How can a binder grip a surface that mixes oily helical side chains with a charged carboxylate and the backbone groups of flanking loops? Nonpolar atoms gain from burial, whereas polar ones need partners to replace the water they lose. This is the problem posed to a nanobody by a site on the MIP18 family-like domain-containing protein from a Euryarchaeota archaeon. All structures and binding effects here come from computer modelling, not measurement.

Target sequence: MKEAHRLLRDRTDPHGYPIRSEDILKSIVITDEGGVSLRVRPRMPHCPCCLFDLSLLSKEFLSSDAIKSVEILVVEIPGASDWNNALSISSSGL

Starting nanobody: QLQLVESGGGLVQPGGSLRLSCEASGFTSSYRFDYWYRQAPGKQRELVAFISSGGSTYYADSVKGRFTISRDNAKNTVYLQMNSLRPEDTAIYYCVTLVAYPLGIDFYWGKGTPVTVSS

Predicted structure:
Amino acid sequence: MKEAHRLLRDRTDPHGYPIRSEDILKSIVITDEGGVSLRVRPRMPHCPCCLFDLSLLSKEFLSSDAIKSVEILVVEIPGASDWNNALSISSSGL
Amino acid sequence: QLQLVESGGGLVQPGGSLRLSCEASGFTSSYRFDYWYRQAPGKQRELVAFISSGGSTYYADSVKGRFTISRDNAKNTVYLQMNSLRPEDTAIYYCVTLVAYPLGIDFYWGKGTPVTVSS
């Protein structure tokens, strides 16, 4: 579980904003079974690079042996369901 | 592989109209977002509009009420209808597609189609 916090500690979004900022990272849940669940409000809700970056974050978490599953859920923006559909598809073959 | 080809650009007088098209080839089904960007000489590239697979749309404030984005899924083509054109709309217009696949997300950019609005 220290690995999930390490991966977030110095990570910024594509516009240089820290992912851990309260404006962006709304919640994090880490289970003893290696599950990581994030609720994220993207700073730039119209930017494709922000959506792409969230898909990369999922892959970075899953590259660690300590992390067995990842869910990133977009919240609080217009069109969040479209983002979540794209993120669900992008992780479905991982 | 997936290619995006823009067309419909050209020279038009202020107050005129143009319809840009972006035809995608090399894929048939995916969850995607389609964007129009533009870049004027000496300026940074800016988002003009987008449309998602879910039907959500967005327009930059500078084009609201004048431009309309649409998609024809049967033709795999995205359109930008540009009305009441102004000289400040002069730019190279790019279509961009973000596509979600089971193993990730990819971007694809067209080569651009120039639009000149001048008397």
């Amino acid at each position: 579980m220290k690995e999930a916090h390490r991966l977030l500690r110095d990570r910024t979004d594509p516009h240089g904003y820290p992912i851990r900022s309260e404006d962006i990272l709304k919640s994090i849940v880490i289970t003893d079974e290696g599950g990581v669940s994030l609720r994220v409000r993207p700073r730039m809700p119209h930017c494709p690079c922000c959506l792409f970056d969230l898909s990369l974050l999922s892959k970075e978490f899953l590259s660690s042996d300590a992390i067995k599953s990842v869910e990133i859920l977009v919240v609080e923006i217009p069109g969040a369901s479209d983002w979540n559909n794209a993120l669900s598809i992008s992780s479905s073959g991982l | 592989q997936l290619q995006l080809v823009e067309s419909g650009g050209g020279l038009v007088q202020p107050g005129g109209s143009l319809r840009l098209s972006c035809e995608a080839s090399g894929f048939t089904s995916s969850y995607r977002f389609d964007y129009w960007y533009r870049q004027a000489p000496g300026k940074q590239r800016e988002l003009v509009a987008f449309i998602s697979s879910g039907g959500s749309t967005y327009y930059a404030d500078s084009v609201k009420g004048r431009f309309t984005i649409s998609r024809d899924n049967a033709k795999n083509t995205v359109y930008l209808q540009m009305n009441s054109l102004r000289p400040e709309d002069t730019a190279i217009y790019y279509c961009v597609t973000l596509v979600a696949y089971p193993l990730g997300i990819d971007f694809y950019w067209g080569k651009g189609t120039p639009v000149t609005v001048s008397s």

Numbering is sequential along each chain and follows no antibody scheme. Initially, the binder's CDR1 and CDR2 loops meet target Asp82 and nearby residues, while CDR3 reaches from target Pro48 to Gly93. Each candidate is made from and compared with the parent, the best design so far.

Problem: What happens when the starting design receives Y31N in CDR1 and P102I in CDR3?

Solution: Predicted affinity decreases sharply, and the parent stays. Binder Tyr31 originally hydrogen-bonds to target Asp82 and lies against Asn85, Ala86 and Ile89, while binder Pro102 shares a backbone hydrogen bond with target Gly93. Asparagine may be too small and polar to replace the ring, but the candidate cannot be placed reliably on the target, and neither substitution is isolated.

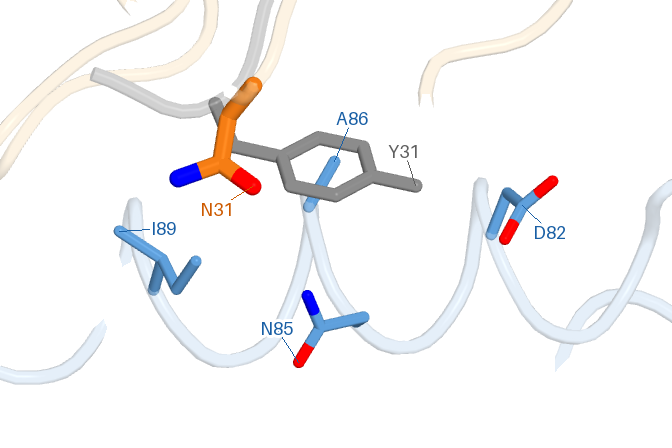
Y31N beside target Asp82, Asn85, Ala86 and Ile89, with the old side chain gray, the new one orange and target residues blue. Throughout, dashed lines are the polar contacts of just the one model drawn; a bond that most other predictions lack is treated as absent in the text.

Problem: How does Y31M fare together with Y101E in CDR3?

Solution: The modelled interaction gets weaker, so neither is kept. Methionine preserves packing with target Asn85, Ala86 and Ile89, but Asp82 loses its hydrogen bonds from binder Tyr31 and Ser56. Binder position 101 only grazes the target as either residue. The lost bonds or the added negative charge could be responsible.

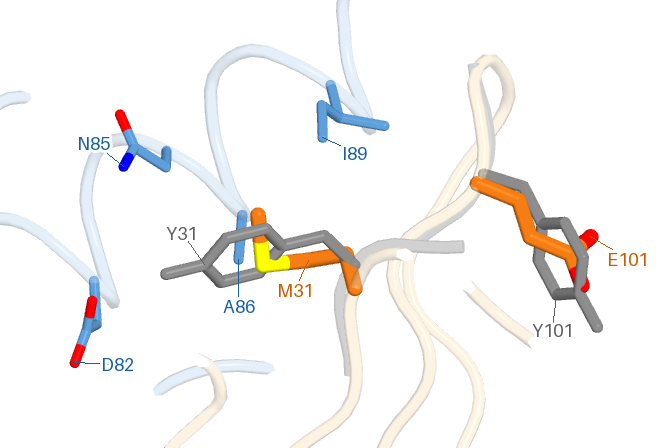
Y31M and Y101E, with target Asp82, Asn85, Ala86 and Ile89.

Problem: What follows from A100I and I105S, both in CDR3?

Solution: This candidate is predicted to bind far worse and is dropped. In the parent, Ala100 touches target Ala86 and Ile89, and binder Ile105 covers target Leu51, Phe52, Ser55 and Ser90. No dependable arrangement emerges afterward, so crowding at 100 and lost nonpolar burial at 105 remain conjectures.

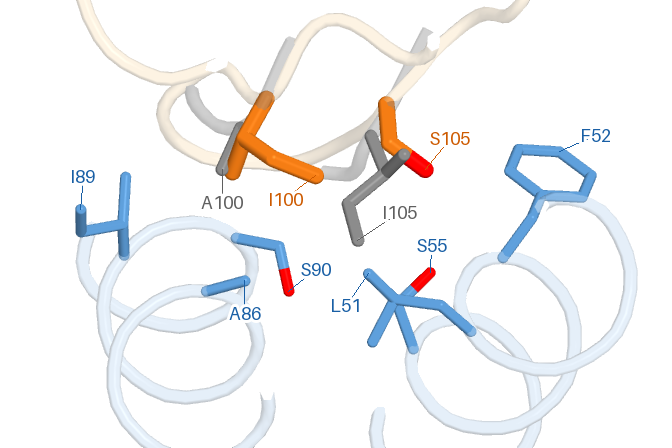
A100I and I105S among target Leu51, Phe52, Ala86 and Ile89.

Problem: What does S56I in CDR2 do?

Solution: Predicted affinity is essentially unchanged, and the parent is retained. Isoleucine cannot make serine's hydrogen bond to target Asp82 and merely brushes that residue and Gly79. The backbone of binder Gly54 bonds to the aspartate instead, which may compensate.

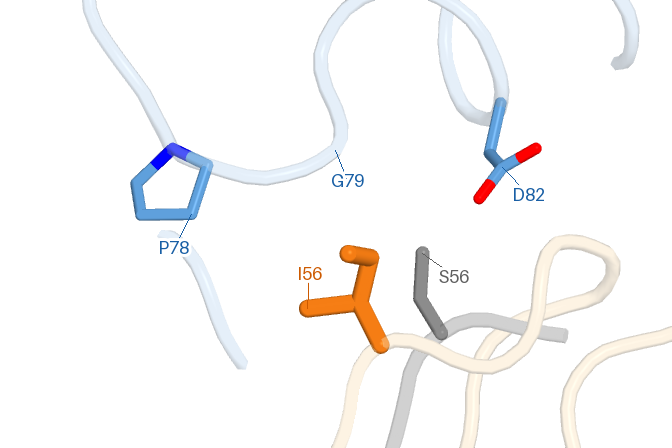
S56I near target Pro78, Gly79 and Asp82.

Problem: How does the complex respond to F50Y in CDR2 plus I105N?

Solution: The modelled interface deteriorates severely, and the pair is discarded. Binder Phe50 rests against target His46 in the parent, but the new complex is too uncertain to assign contacts. Like serine earlier, asparagine at 105 would offer a polar group to oily target Leu51 and Phe52, a plausible mismatch, although F50Y may contribute.

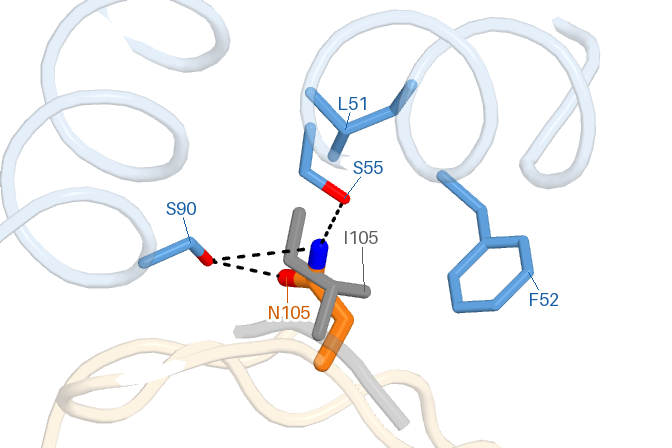
I105N with target Leu51, Phe52, Ser55 and Ser90.

Problem: What is the effect of I105M alone?

Solution: The modelled interface improves, making this candidate the parent. Methionine keeps isoleucine's partners and also reaches target Ala86 and Leu87, while binder Leu98 gains contact with target Phe52. A longer, unbranched nonpolar chain appears to fill the space between the target's helices more completely.

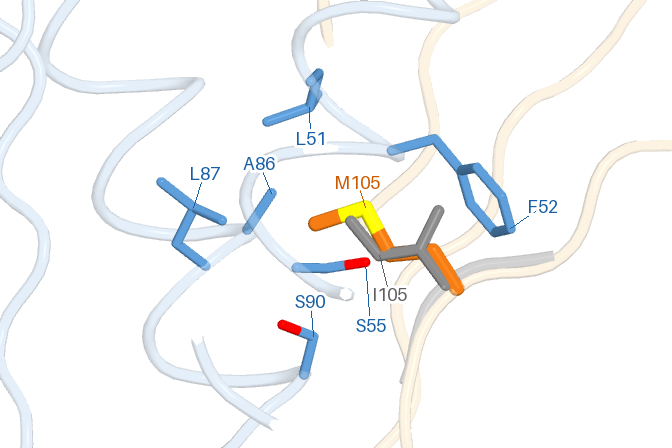
I105M among target Leu51, Phe52, Ser55, Ala86, Leu87 and Ser90.

Problem: What results from combining P102R with M105I?

Solution: Predicted affinity decreases, so Met105 stays. Arginine at 102 keeps the backbone bond to target Gly93 and adds packing there. Isoleucine, however, gives up target Ala86 and Leu87, and binder Leu98 leaves target Phe52. Since this undoes the preceding gain, the reversion is the likelier cause.

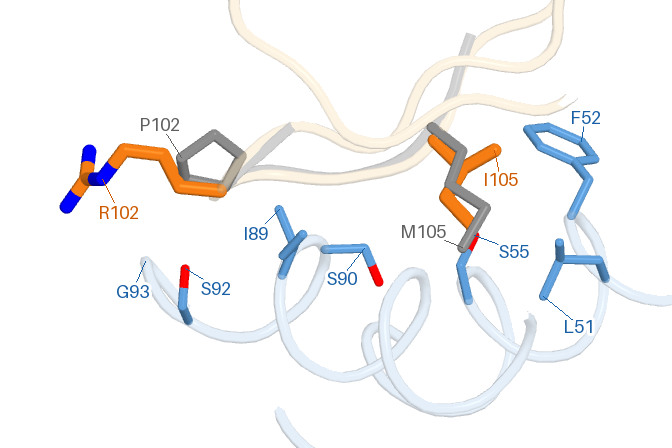
M105I and P102R, with target Leu51, Phe52, Ser90 and Gly93.

Problem: How do the CDR1 substitutions Y31L and F33M perform?

Solution: Together they are predicted to destabilize the complex and are set aside. Leucine touches the same target residues as Tyr31 does in this parent. Binder Phe33 spans target Leu51, Asp82, Trp83 and Ala86, whereas methionine reaches only Leu51, suggesting that the broad ring matters. CDR3 backbone bonds also rearrange, further blurring the cause.

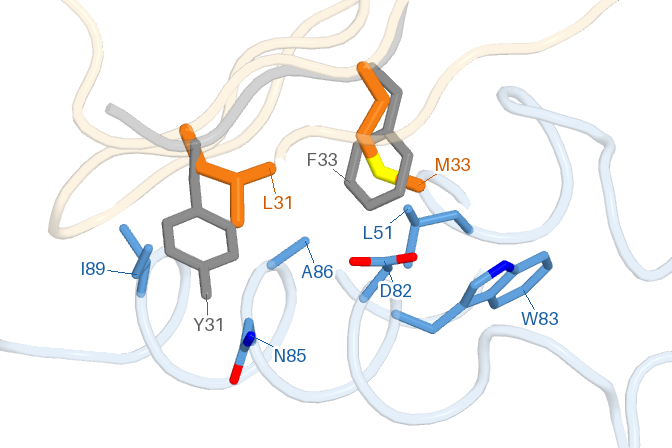
Y31L and F33M facing target Leu51, Asp82, Trp83, Asn85, Ala86 and Ile89.

Problem: What comes of L103P in CDR3?

Solution: The modelled interaction gets much weaker, and leucine is retained. Proline keeps the backbone bond to target Lys59 and the contact with Gly93, even adding Leu94. Elsewhere, binder Pro102 loses its bond to target Gly93, and binder Leu98 its contact with target Phe52. Consecutive prolines may restrict the loop to a less suitable shape.

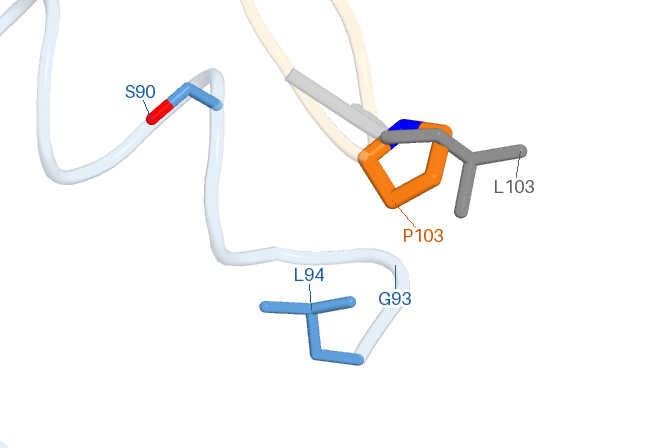
L103P beside target Ser90, Gly93 and Leu94.

Problem: What happens with S53P in CDR2 and F107M in CDR3?

Solution: The candidate is predicted to bind better, and both substitutions carry forward. Proline settles against target Asp82, which serine scarcely reached, although binder Ser52 stops packing there. Methionine preserves phenylalanine's contacts with target Pro48, Cys49 and Phe52. A stiffer CDR2 or a more adaptable side chain at 107 could explain the gain.

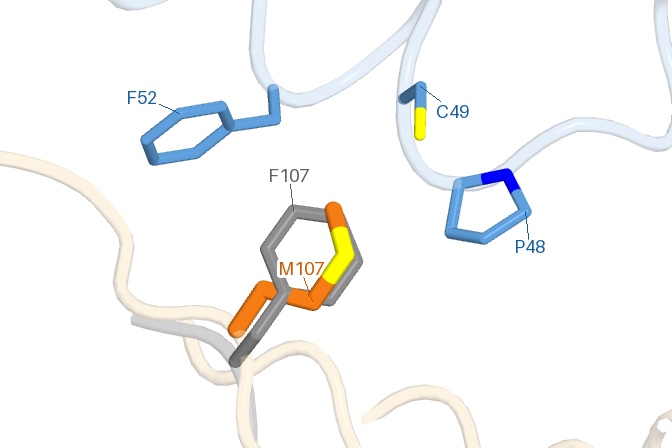
F107M with target Pro48, Cys49 and Phe52.

Problem: How do S52N and G54S in CDR2 affect the complex?

Solution: They are predicted to stabilize it, giving a new parent. Binder position 52 trades its hydrogen bond to target Asp82 for packing. Position 54, previously in marginal contact, now bonds to that aspartate through both backbone and side chain. Paired donors suit a carboxylate and may outweigh the lost bond, though neither substitution is tested alone.

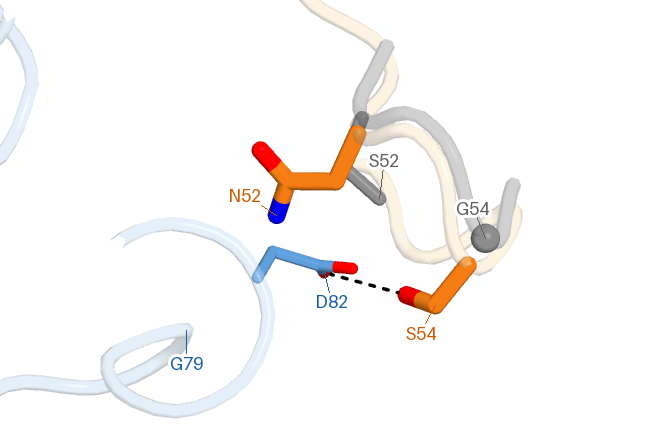
S52N and G54S near target Gly79 and Asp82.

Problem: What does Y31M do by itself in this parent?

Solution: The modelled interaction holds about steady, and tyrosine stays. Methionine loses hydrogen bonds to target Asn85 and the Asp82 backbone but still covers Asn85, Ala86 and Ile89, so packing seems to be this position's main contribution. That casts suspicion on Y101E in the earlier pairing, although the parent has since changed.

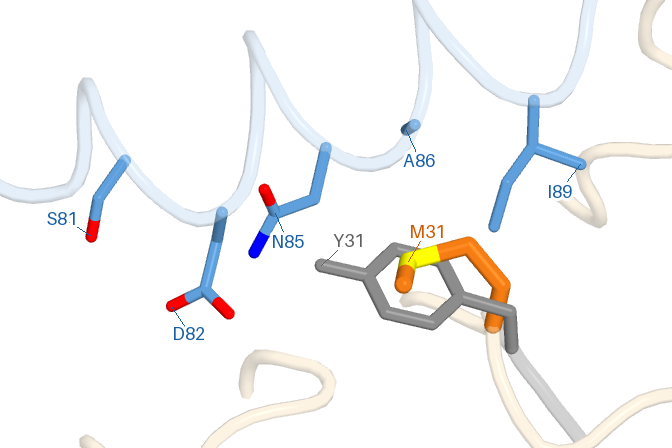
Y31M alongside target Asp82, Asn85, Ala86 and Ile89.

Problem: What is the outcome of F33H with N52D?

Solution: A large decrease in predicted affinity leaves the parent in place. Histidine retains target Leu51 and Asp82 but loses Trp83 and Ala86. Meanwhile, binder Asp52 puts a negative charge beside target Asp82, where neutral asparagine sat. Charge repulsion and reduced nonpolar packing may both contribute.

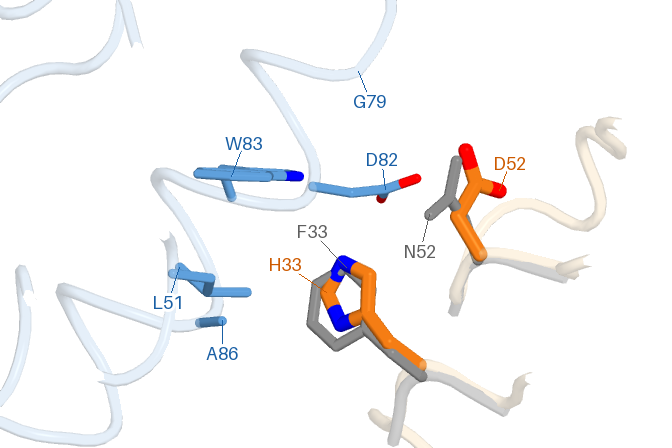
F33H and N52D, with target Leu51, Asp82, Trp83 and Ala86.

Problem: How does Y35V in CDR1 compare with the parent?

Solution: It is predicted to bind worse and is not adopted. Both side chains touch target Pro48, so the contacts alone do not explain the difference. An aromatic face may cover the proline ring better than small, branched valine can.

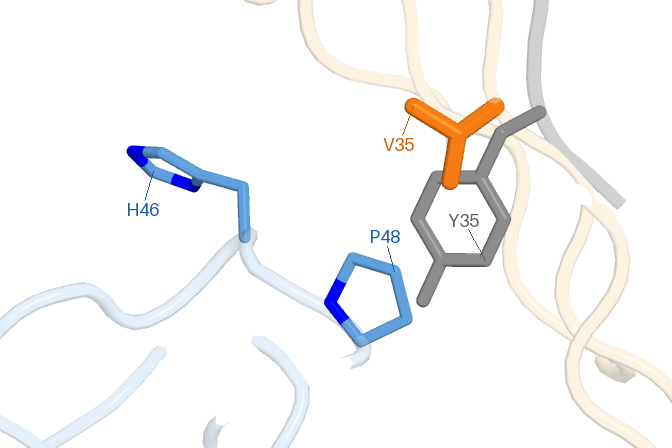
Y35V near target His46 and Pro48.

Problem: What does M105V change?

Solution: The modelled interface deteriorates, so methionine remains. Valine touches target Phe52 and Ser55 but falls short of Leu51, Ala86, Leu87 and Ser90, and binder Leu98 loses target Phe52. Taken with the isoleucine result, this suggests that position 105 needs reach as well as nonpolar character.

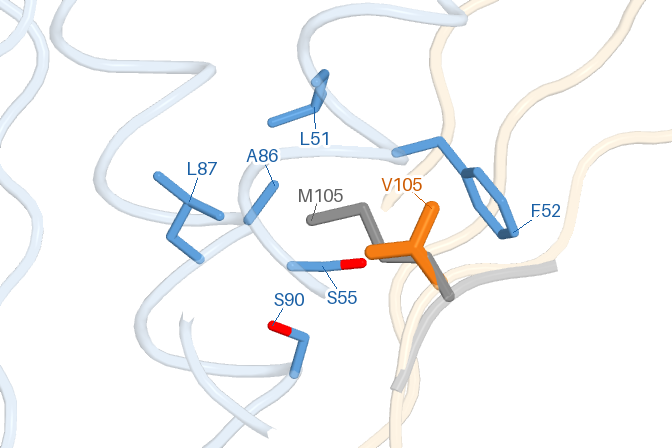
M105V among target Leu51, Phe52, Ser55, Ala86, Leu87 and Ser90.

Problem: What happens when Y35W accompanies L98D in CDR3?

Solution: The pair is predicted to destabilize the complex greatly and is rejected. Tryptophan keeps target Pro48, adding Cys47 and a hydrogen bond to the His46 backbone. Aspartate stays against target Pro48 and Leu51 but loses Phe52. Among other shifts, binder Pro102 loses its bond to target Gly93, and binder Met105 leaves target Leu87. Burying a charge in an oily patch may outweigh the new contacts, though tryptophan's bulk could also hurt.

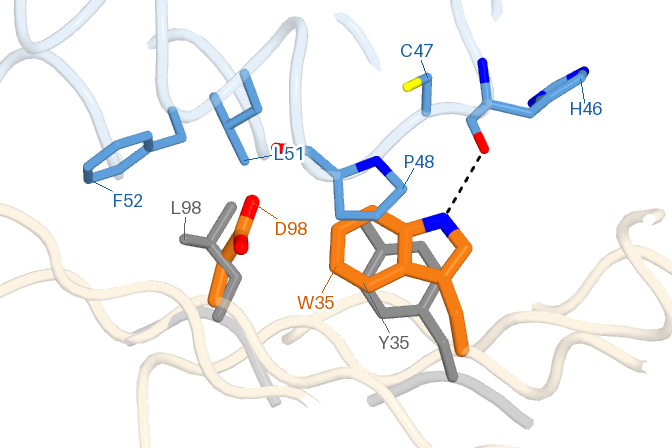
L98D and Y35W, with target His46, Cys47, Pro48, Leu51 and Phe52.

The best design overall carries S52N, S53P, G54S, I105M and F107M. It is predicted to bind far better than the starting nanobody, and its interface is modelled with confidence.

Final sequence: QLQLVESGGGLVQPGGSLRLSCEASGFTSSYRFDYWYRQAPGKQRELVAFINPSGSTYYADSVKGRFTISRDNAKNTVYLQMNSLRPEDTAIYYCVTLVAYPLGMDMYWGKGTPVTVSS

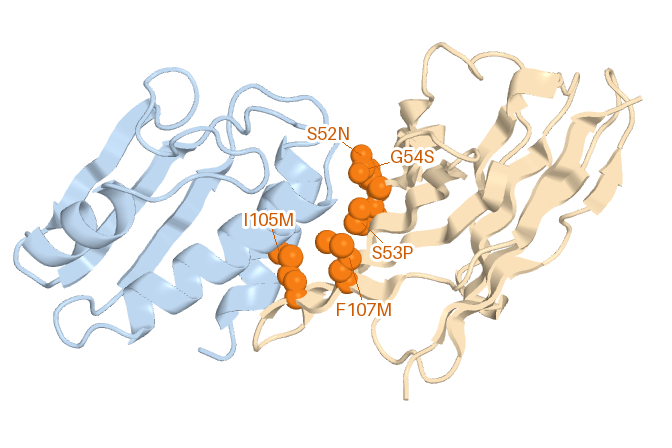
The whole final complex, with the target pale blue, the binder pale orange and side chains that differ from the start as orange spheres.

Against this target, the predictions favor a nonpolar core with polar partners at its edges. The clearest preference is for long, flexible methionine at binder position 105, bridging target Leu51 and Phe52 to Ala86 and Leu87. Binder Leu98, Met107 and aromatic Tyr35 cover the patch around target Pro48. Binder Phe33 supplies a broad ring against target Trp83, while position 31 accepts tyrosine or methionine over target Ala86 and Ile89.

Around target Asp82, the favored CDR2 is neutral, with Asn52 and Pro53 packing and Ser54 donating hydrogen bonds. Binder residues 102 to 104 provide backbone bonds to target Gly93, Lys59 and Ser90. The predictions argue against valine at binder positions 35 and 105 and proline at 103. Less directly, from paired substitutions, they discourage polar residues at 105, replacing the phenyl ring at 33, and negative charge at 52 or 98.